# Side-chain preferences at a nanobody interface with SdhE

The surface that the nanobody covered on the FAD assembly factor SdhE, from Pseudomonadota, was largely helical. It combined small and medium-sized nonpolar side chains with scattered polar and charged ones, and it took in residues near both ends of the chain. None of the binders described here was made or assayed, so all structures and effects on binding are predictions.

Target sequence: MINHDDHNRMRWASRRGLLELDLFLEDFVANAYPALGDDMKALYKQLMGEADQDLFEWLMGRSQPDESLKPIVEVIRVHKKAQGRL

Starting nanobody sequence: EVQLVESGGGVVQPGGSLRLSCAASGFTVNSAFMYWYRQAAGIERELIASILSAEYTSYVDSVKGRFTISRDNSENTMYLQMNSLRAEDTGLYYCAAIVIRKLSGRDYSINLYWGQGTLVTVSS

Computed backbone of the complex, before any changes:
């Protein structure tokens, strides 16, 4: 069962105002986030607490996050890859 | 070992129907993000449908209302029901899956797997 309050909070937290960052996050939070297991949802919530510049650099593959956040960043990147051109 | 094996392709007349199957092994279909792609001759592979959970399915505009993605846990198989087929639906159809596995500690394995494809030909 989907927790709509949790999903709505994450949709709000995912709107960062940086165009390319929002393109990574918009579809993911709308469609993939609610299908994540509880551990990955917790990591996504932690990720949303990070600075926009860090998020952007990690999602673009220009730098690596701390070890604890690597799994959720990788899930977002692989999901984006699956939706677009490889 | 993860494997995805597509089947159900064939030759069909315009307006006809086919159901494609993607049999999975090495993971449970309900625990993965799963996708159907197609590739027509001379064109790059395109995503046509996704199923991220029972409630989160999506389709490209060209197949909306004609194709339905689904999956069946008891058979560990994803399906694509294709109705009202058109000549432009001809192509090689692939399934794909993002499989997320928790390893020990904080480690995860996150991989995208592909099947080998099944050919759909729509011609009169």

Residues are numbered sequentially along each chain, without an antibody numbering scheme. In the starting model, the nanobody's CDR2 lay against target I2, H7, N31, A32 and P34. CDR1 reached from target A32, A35 and L36 across to H79 and A82, with framework residues continuing to Q83 and R85. CDR3 covered target D39 and M40 and the helical face from P71 to H79. Each design was made from, and compared with, the best sequence up to that point, called the current lead.

## CDR3 near target P71, and CDR1 near target A32

The first design carried Y108W in CDR3 and was expected to be a stronger binder than the starting nanobody. Tyrosine had rested against target M40 and P71, and tryptophan kept those neighbours while extending to D39. Its broader ring probably covered this patch more fully, since methionine and proline both make good partners for an aromatic face. Elsewhere, binder L52 gained contact with target H79, and binder E44 stopped packing against target R85. This design became the current lead.

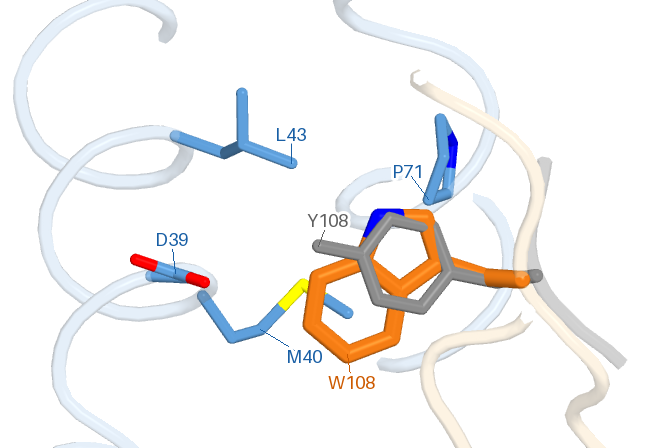
Y108W is shown with the old side chain in gray, the new one in orange, and target D39, M40, L43 and P71 in blue. Each close-up shows one of several predicted models, with close polar atoms joined by dashes; a bond that most other predictions lack is treated as absent in the text.

R106L, in the same loop, left the expected binding strength about where it was. Arginine had leaned on target S68, whereas leucine only grazed target P71. The nonpolar replacement apparently found little surface to bury, and the mutation was not kept.

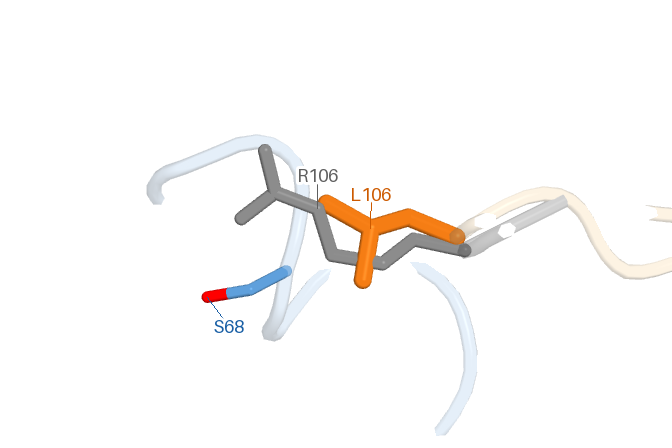
R106L is shown beside target S68.

With F33W in CDR1, the nanobody was expected to bind about as well as the current lead. Phenylalanine had contacted target A32 and A35, and tryptophan added F28, L36 and V75. However, binder Y35 lost its hydrogen bond to target H79, and binder L52 came away from target N31 and H79. The larger ring may have gained its contacts at its neighbours' expense, and F33 was retained.

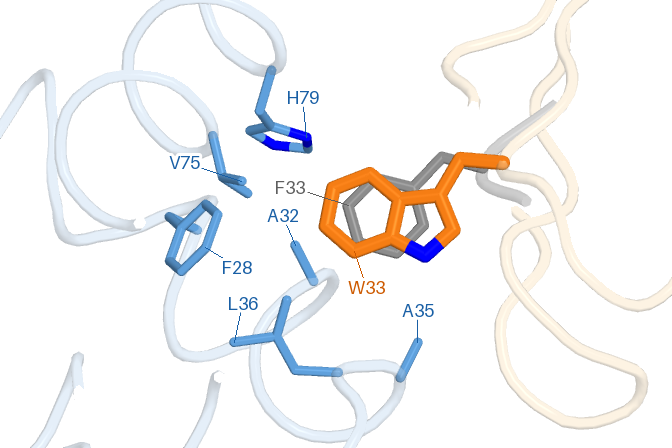
F33W is shown among target F28, A32, A35, L36, V75 and H79.

The mutation W108R gave what was expected to be a far weaker binder. Tryptophan had covered target D39, M40 and P71, but the arginine variant could not be placed reliably on the target. Although arginine might in principle pair with the aspartate, that possibility did not appear to make up for losing a broad nonpolar ring. The current lead kept W108.

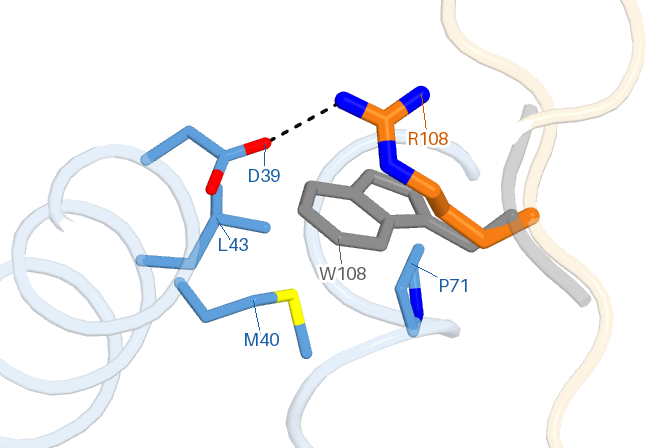
W108R is shown with target D39, M40, L43 and P71.

K102R, also in CDR3, was expected to make the binder neither stronger nor weaker. Lysine had both packed against target D39 and formed a salt bridge with it, while arginine preserved only the salt bridge. Either positive side chain seemed adequate for this pairing, and the lysine stayed.

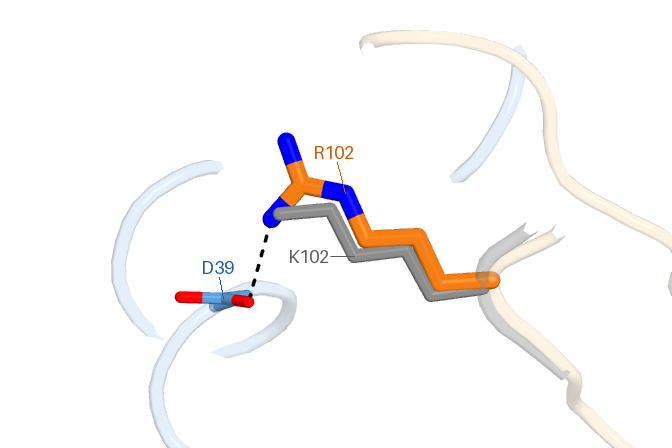
K102R is shown next to target D39.

## The target helix from P71 to A82

A design combining T57I in CDR2 with L112V in CDR3 was expected to be a stronger binder. Position 57 made no consistent contact with the target as either threonine or isoleucine. At position 112, leucine had only brushed target V78, and valine settled against it, while binder I110 lost its own contact with that residue. The valine offered the more visible explanation, but isoleucine could have acted indirectly through the nanobody's own structure. Neither mutation was examined alone, so the gain belonged to the pair, and both entered the current lead.

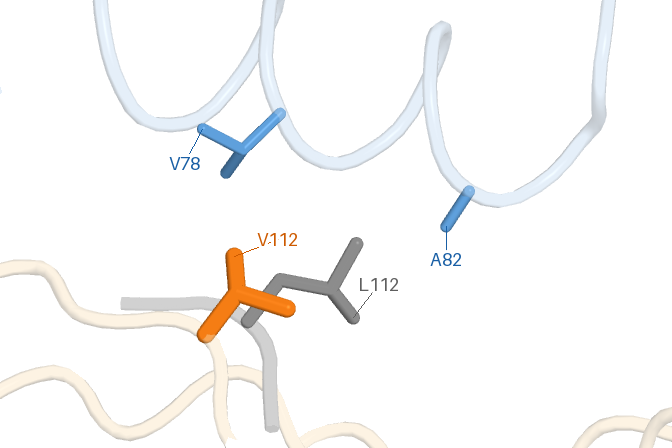
L112V is shown with target V78 and A82.

After Y35S in CDR1, a much weaker binder was expected. Tyrosine had hydrogen-bonded to target H79 and lain against A82, and with serine no dependable arrangement of the complex emerged. Serine retains a hydroxyl but has neither the reach nor the surface of the ring, which plausibly left both interactions unfilled. The mutation was discarded.

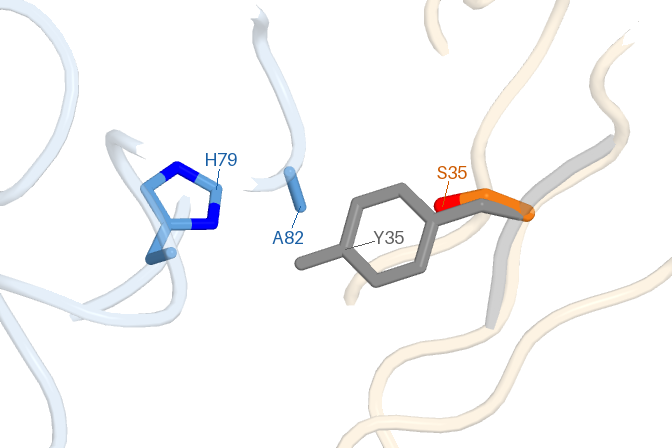
The Y35S variant is laid onto the earlier design's pose, with target H79 and A82 drawn.

I110N in CDR3 was expected to weaken the binder greatly. Isoleucine had fitted against target P71, E74 and V75, whereas asparagine held no lasting contact, and the nanobody shifted on the target. In its new position, binder F33 met target L36 and V75, and binder Y35 met V78. At the same time, binder Y37 lost its hydrogen bond to the backbone of target A82, and binder L52 left target N31. A polar amide was probably a poor match for this mostly nonpolar patch, and the current lead was unchanged.

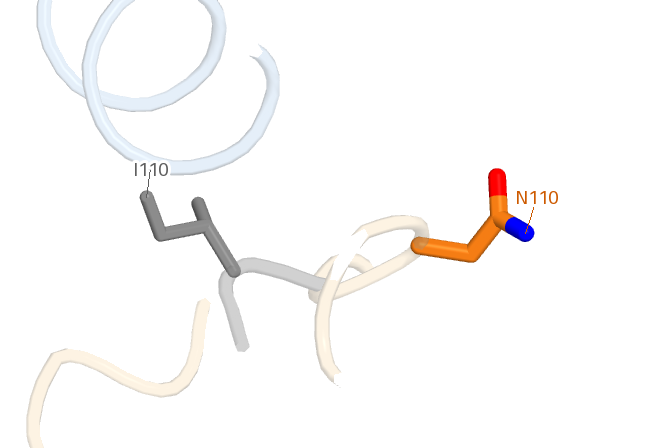
I110N is shown with the old binder laid onto the new pose and no target residue near enough to be drawn.

The next design, I110M, was also expected to be a far weaker binder and was set aside. Its placement was too uncertain to show whether methionine could take over the contacts with target P71, E74 and V75. Because methionine is nonpolar and similar in volume to isoleucine, hydrophobicity alone seemed insufficient here. The compact, branched shape of isoleucine may have mattered as well.

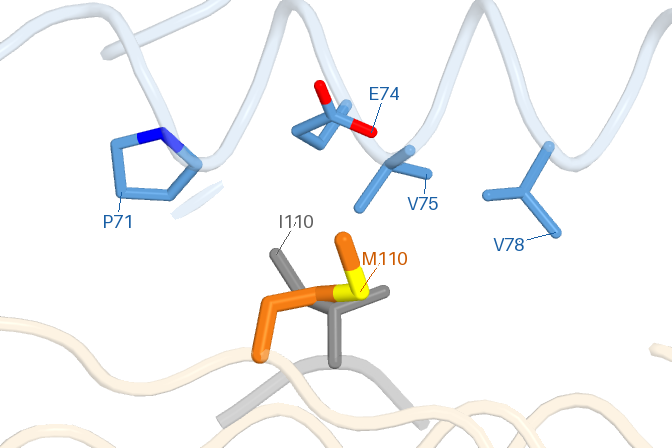
I110M is shown with target P71, E74, V75 and V78.

## CDR3 beside target S68 and M40

For R106H, the expected binding was much the same as for the current lead. Arginine only skimmed target P71 in this background, and histidine made similarly faint contact with S68 and P71. Together with the leucine variant, this suggested that position 106 lay at the margin of the interface. Arginine remained in place.

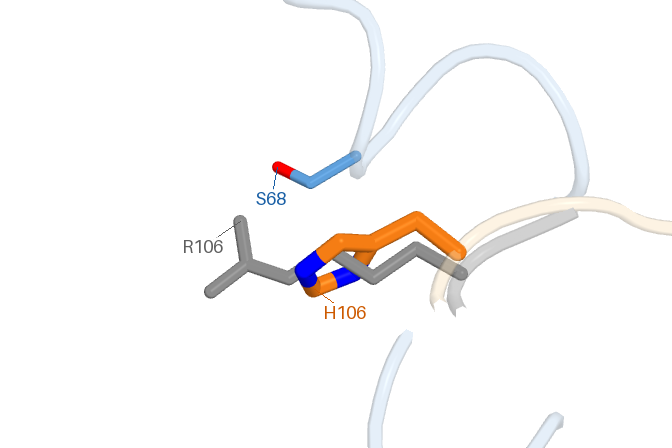
R106H is shown near target S68.

W108Y restored the starting residue and was expected to yield a weaker binder. In the current lead, tryptophan touched target D39, M40, L43 and P71, of which tyrosine reached only M40 and P71. Binder K102 also ceased to pack against target D39. The result agreed with the first design in suggesting that the larger ring covered the patch better, and W108 was kept.

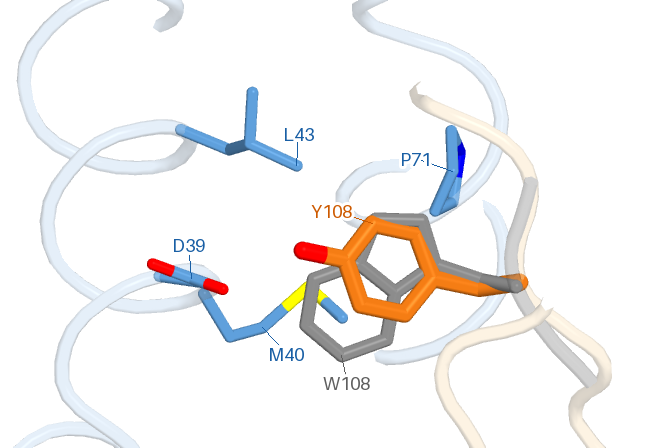
W108Y is shown against target D39, M40, L43 and P71.

## CDR1 and CDR2 between target A32 and H79

Together, F33M in CDR1 and S53F in CDR2 were expected to produce a much weaker binder. Position 33 exchanged its contacts with target A32 and A35 for contact with H79. At position 53, where serine had scarcely reached target A35, phenylalanine lay against A35 and L36, and binder Y56 also gained contact with A35. These changes did not readily explain so large a loss, which could not be assigned to either mutation alone. Neither was carried forward.

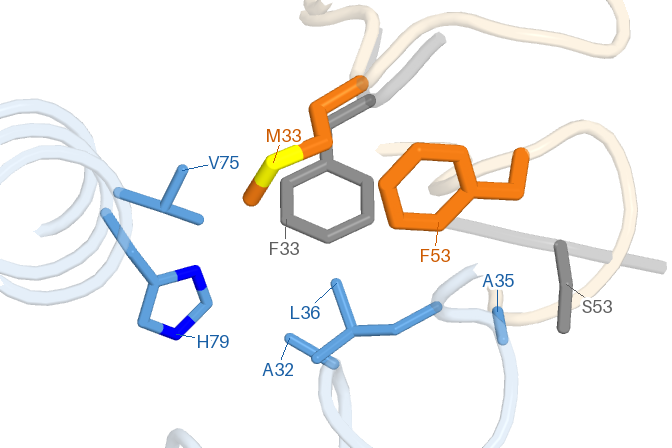
F33M and S53F are shown with target A32, A35, L36, V75 and H79.

The CDR2 mutation L52Y was expected to make the nanobody a stronger binder. Tyrosine preserved the packing that leucine had made with target N31, A32 and H79, and it added hydrogen bonds to H79 and Q83. Nearby, binder F33 gained contact with target L36. The site seemed to suit a side chain that could fill the same space while offering a hydroxyl to polar neighbours. Y52 became part of the current lead.

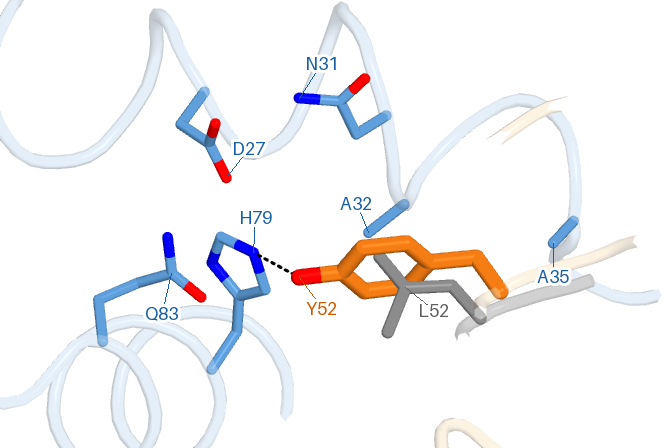
L52Y is shown among target D27, N31, A32, A35, H79 and Q83.

## CDR3 across target D39, M40 and P71

Pairing W108Y with I110V gave a design expected to be a weaker binder. Tyrosine stayed on target M40 and P71 and formed a hydrogen bond to D39 in place of the tryptophan's packing there. Valine kept target E74 and V75 but traded P71 for V78. Since W108Y alone had been unfavorable in an earlier lead, it might have accounted for the loss, leaving the effect of valine unresolved. The pair was not adopted.

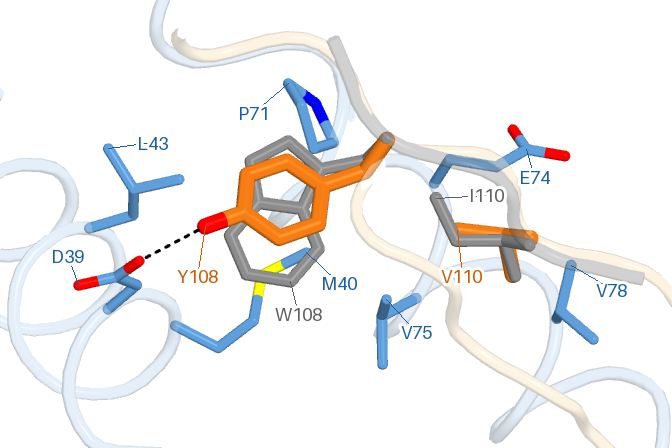
W108Y and I110V are shown with target D39, M40, L43, P71, E74, V75 and V78.

With W108M, a weaker binder was again expected. Methionine contacted target D39, M40 and P71, just as tryptophan had. In addition, binder E44 gained packing and a salt bridge with target R85, and binder W114 reached target L86. The contacts therefore did not explain the decline, although a thin, flexible chain may cover the same residues less effectively than a rigid ring. Tryptophan stayed in the current lead.

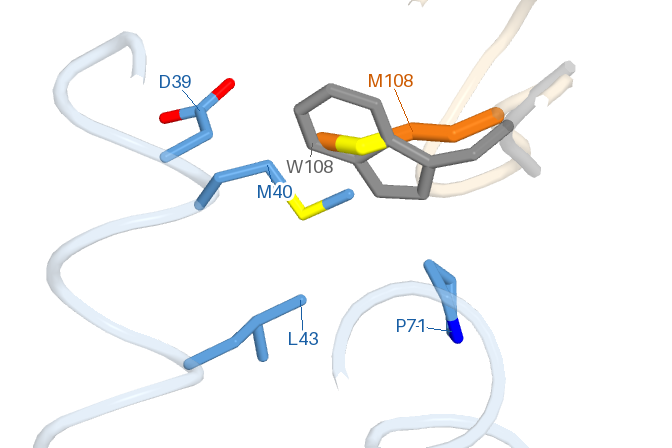
W108M is shown beside target D39, M40, L43 and P71.

## CDR2 at the target's N-terminus

Y56F made no appreciable difference to the expected strength of binding. Phenylalanine maintained the ring's contacts with target I2, H7, N31 and P34 but could not form the hydrogen bond to H7. In the framework, binder Y37 gained contact with target L86, and binder E44 packed and formed a salt bridge with target R85. Either the hydroxyl contributed little or these gains offset its removal. The current lead retained Y56.

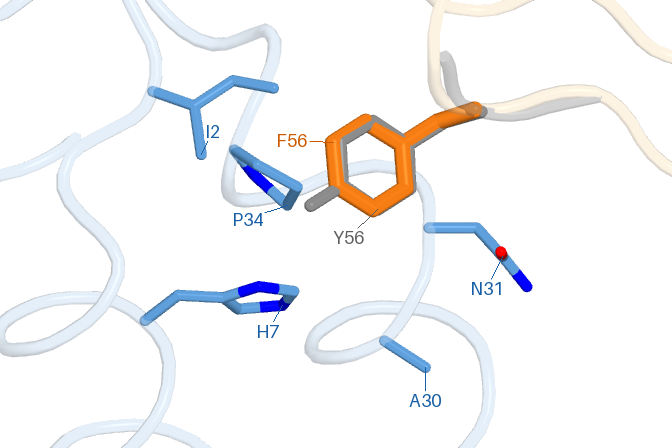
Y56F is shown with target I2, H7, A30, N31 and P34.

The neighbouring mutation, E55L, was expected to give a binder of similar strength. Glutamate and leucine both rested on target I2, while binder E44 gained a salt bridge to target R85 and binder W114 met target L86. A nonpolar partner for target I2 brought no evident benefit, perhaps because that residue lay in a loop at the end of the chain, where burial may be incomplete. The mutation was not taken forward.

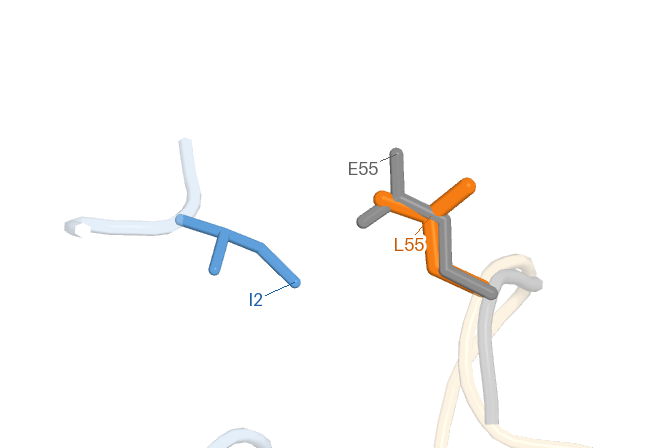
E55L is shown next to target I2.

## The helical face around target V78 and H79

The design carrying I98E in CDR3 was expected to be a far weaker binder. Isoleucine had sat against target V78, and the glutamate variant yielded no trustworthy model of the complex. Bringing a carboxylate against valine would probably strip away its water without supplying a compensating partner. I98 was retained.

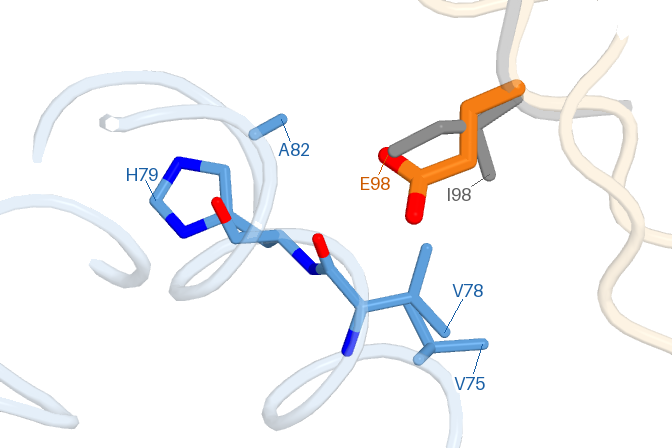
The I98E variant is laid onto the earlier design's pose, with target V75, V78, H79 and A82 drawn.

When Y52L was combined with I110V, the result was expected to be a much weaker binder. Leucine still touched target N31 and A32 but lost the packing against H79 and the hydrogen bonds to H79 and Q83. Valine held target E74 and V75 but no longer reached P71. Beyond the mutated sites, binder Y56 lost its packing and hydrogen bond with target H7, binder F33 moved from target L36 to A35, and binder Y37 and E44 gained contact with target L86 and R85, respectively. Undoing L52Y probably contributed, but the share due to valine could not be separated, and neither mutation was kept.

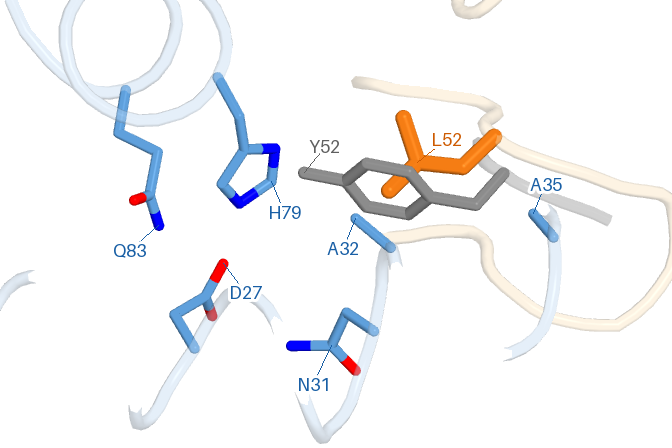
Y52L is shown with target D27, N31, A32, A35, H79 and Q83.

## The interface as a whole

The best design overall carried L52Y, T57I, Y108W and L112V. It was expected to be a far stronger binder than the starting nanobody, and its interface was predicted with confidence.

Final nanobody sequence: EVQLVESGGGVVQPGGSLRLSCAASGFTVNSAFMYWYRQAAGIERELIASIYSAEYISYVDSVKGRFTISRDNSENTMYLQMNSLRAEDTGLYYCAAIVIRKLSGRDWSINVYWGQGTLVTVSS

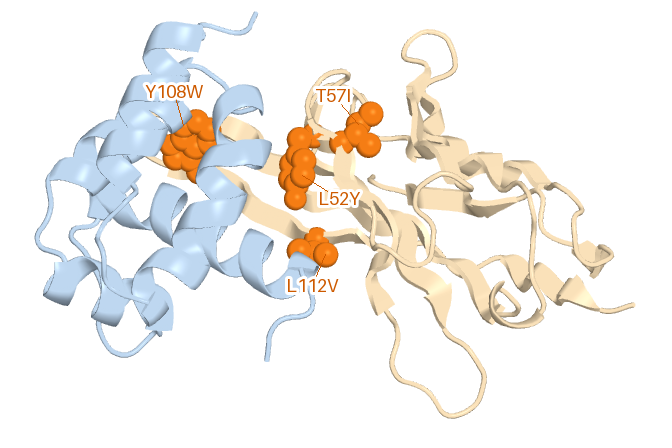
The whole final complex is shown with the target in pale blue, the binder in pale orange, and the side chains that differ from the start as orange spheres.

In CDR3, the predictions favored close-fitting nonpolar side chains. Tryptophan at binder position 108, over target D39, M40 and P71, was preferred to tyrosine, methionine and especially arginine. Isoleucine was favored at position 110, against target P71, E74 and V75, and at position 98, against target V78. Binder I100 also lay on this helix but was never varied, and V112 was supported only in combination with I57. Either lysine or arginine served at position 102, opposite target D39.

Across CDR1 and CDR2, the predictions favored aromatic residues. Tyrosine at binder position 52 combined packing with hydrogen bonds to target H79 and Q83, and tyrosine at position 35, beside target A82, was strongly preferred to serine. Position 33 accepted phenylalanine or tryptophan, and position 56 accepted tyrosine or phenylalanine. Framework Y37 and L47 contacted target A82 and Q83 but were not varied, while the substitutions at binder positions 55 and 106 made little difference.

The changes to avoid, according to the predictions, were a negative charge at binder position 98, a positive charge or a smaller side chain at 108, a polar or unbranched replacement at 110, loss of the tyrosine at 35 or 52, and the combination of F33M with S53F. Touching more of the target was not enough in itself. The modelled surface favored branched aliphatic side chains along the helix around target V75 and V78, a broad ring over target M40 and P71, and a hydroxyl within reach of target H79 and Q83.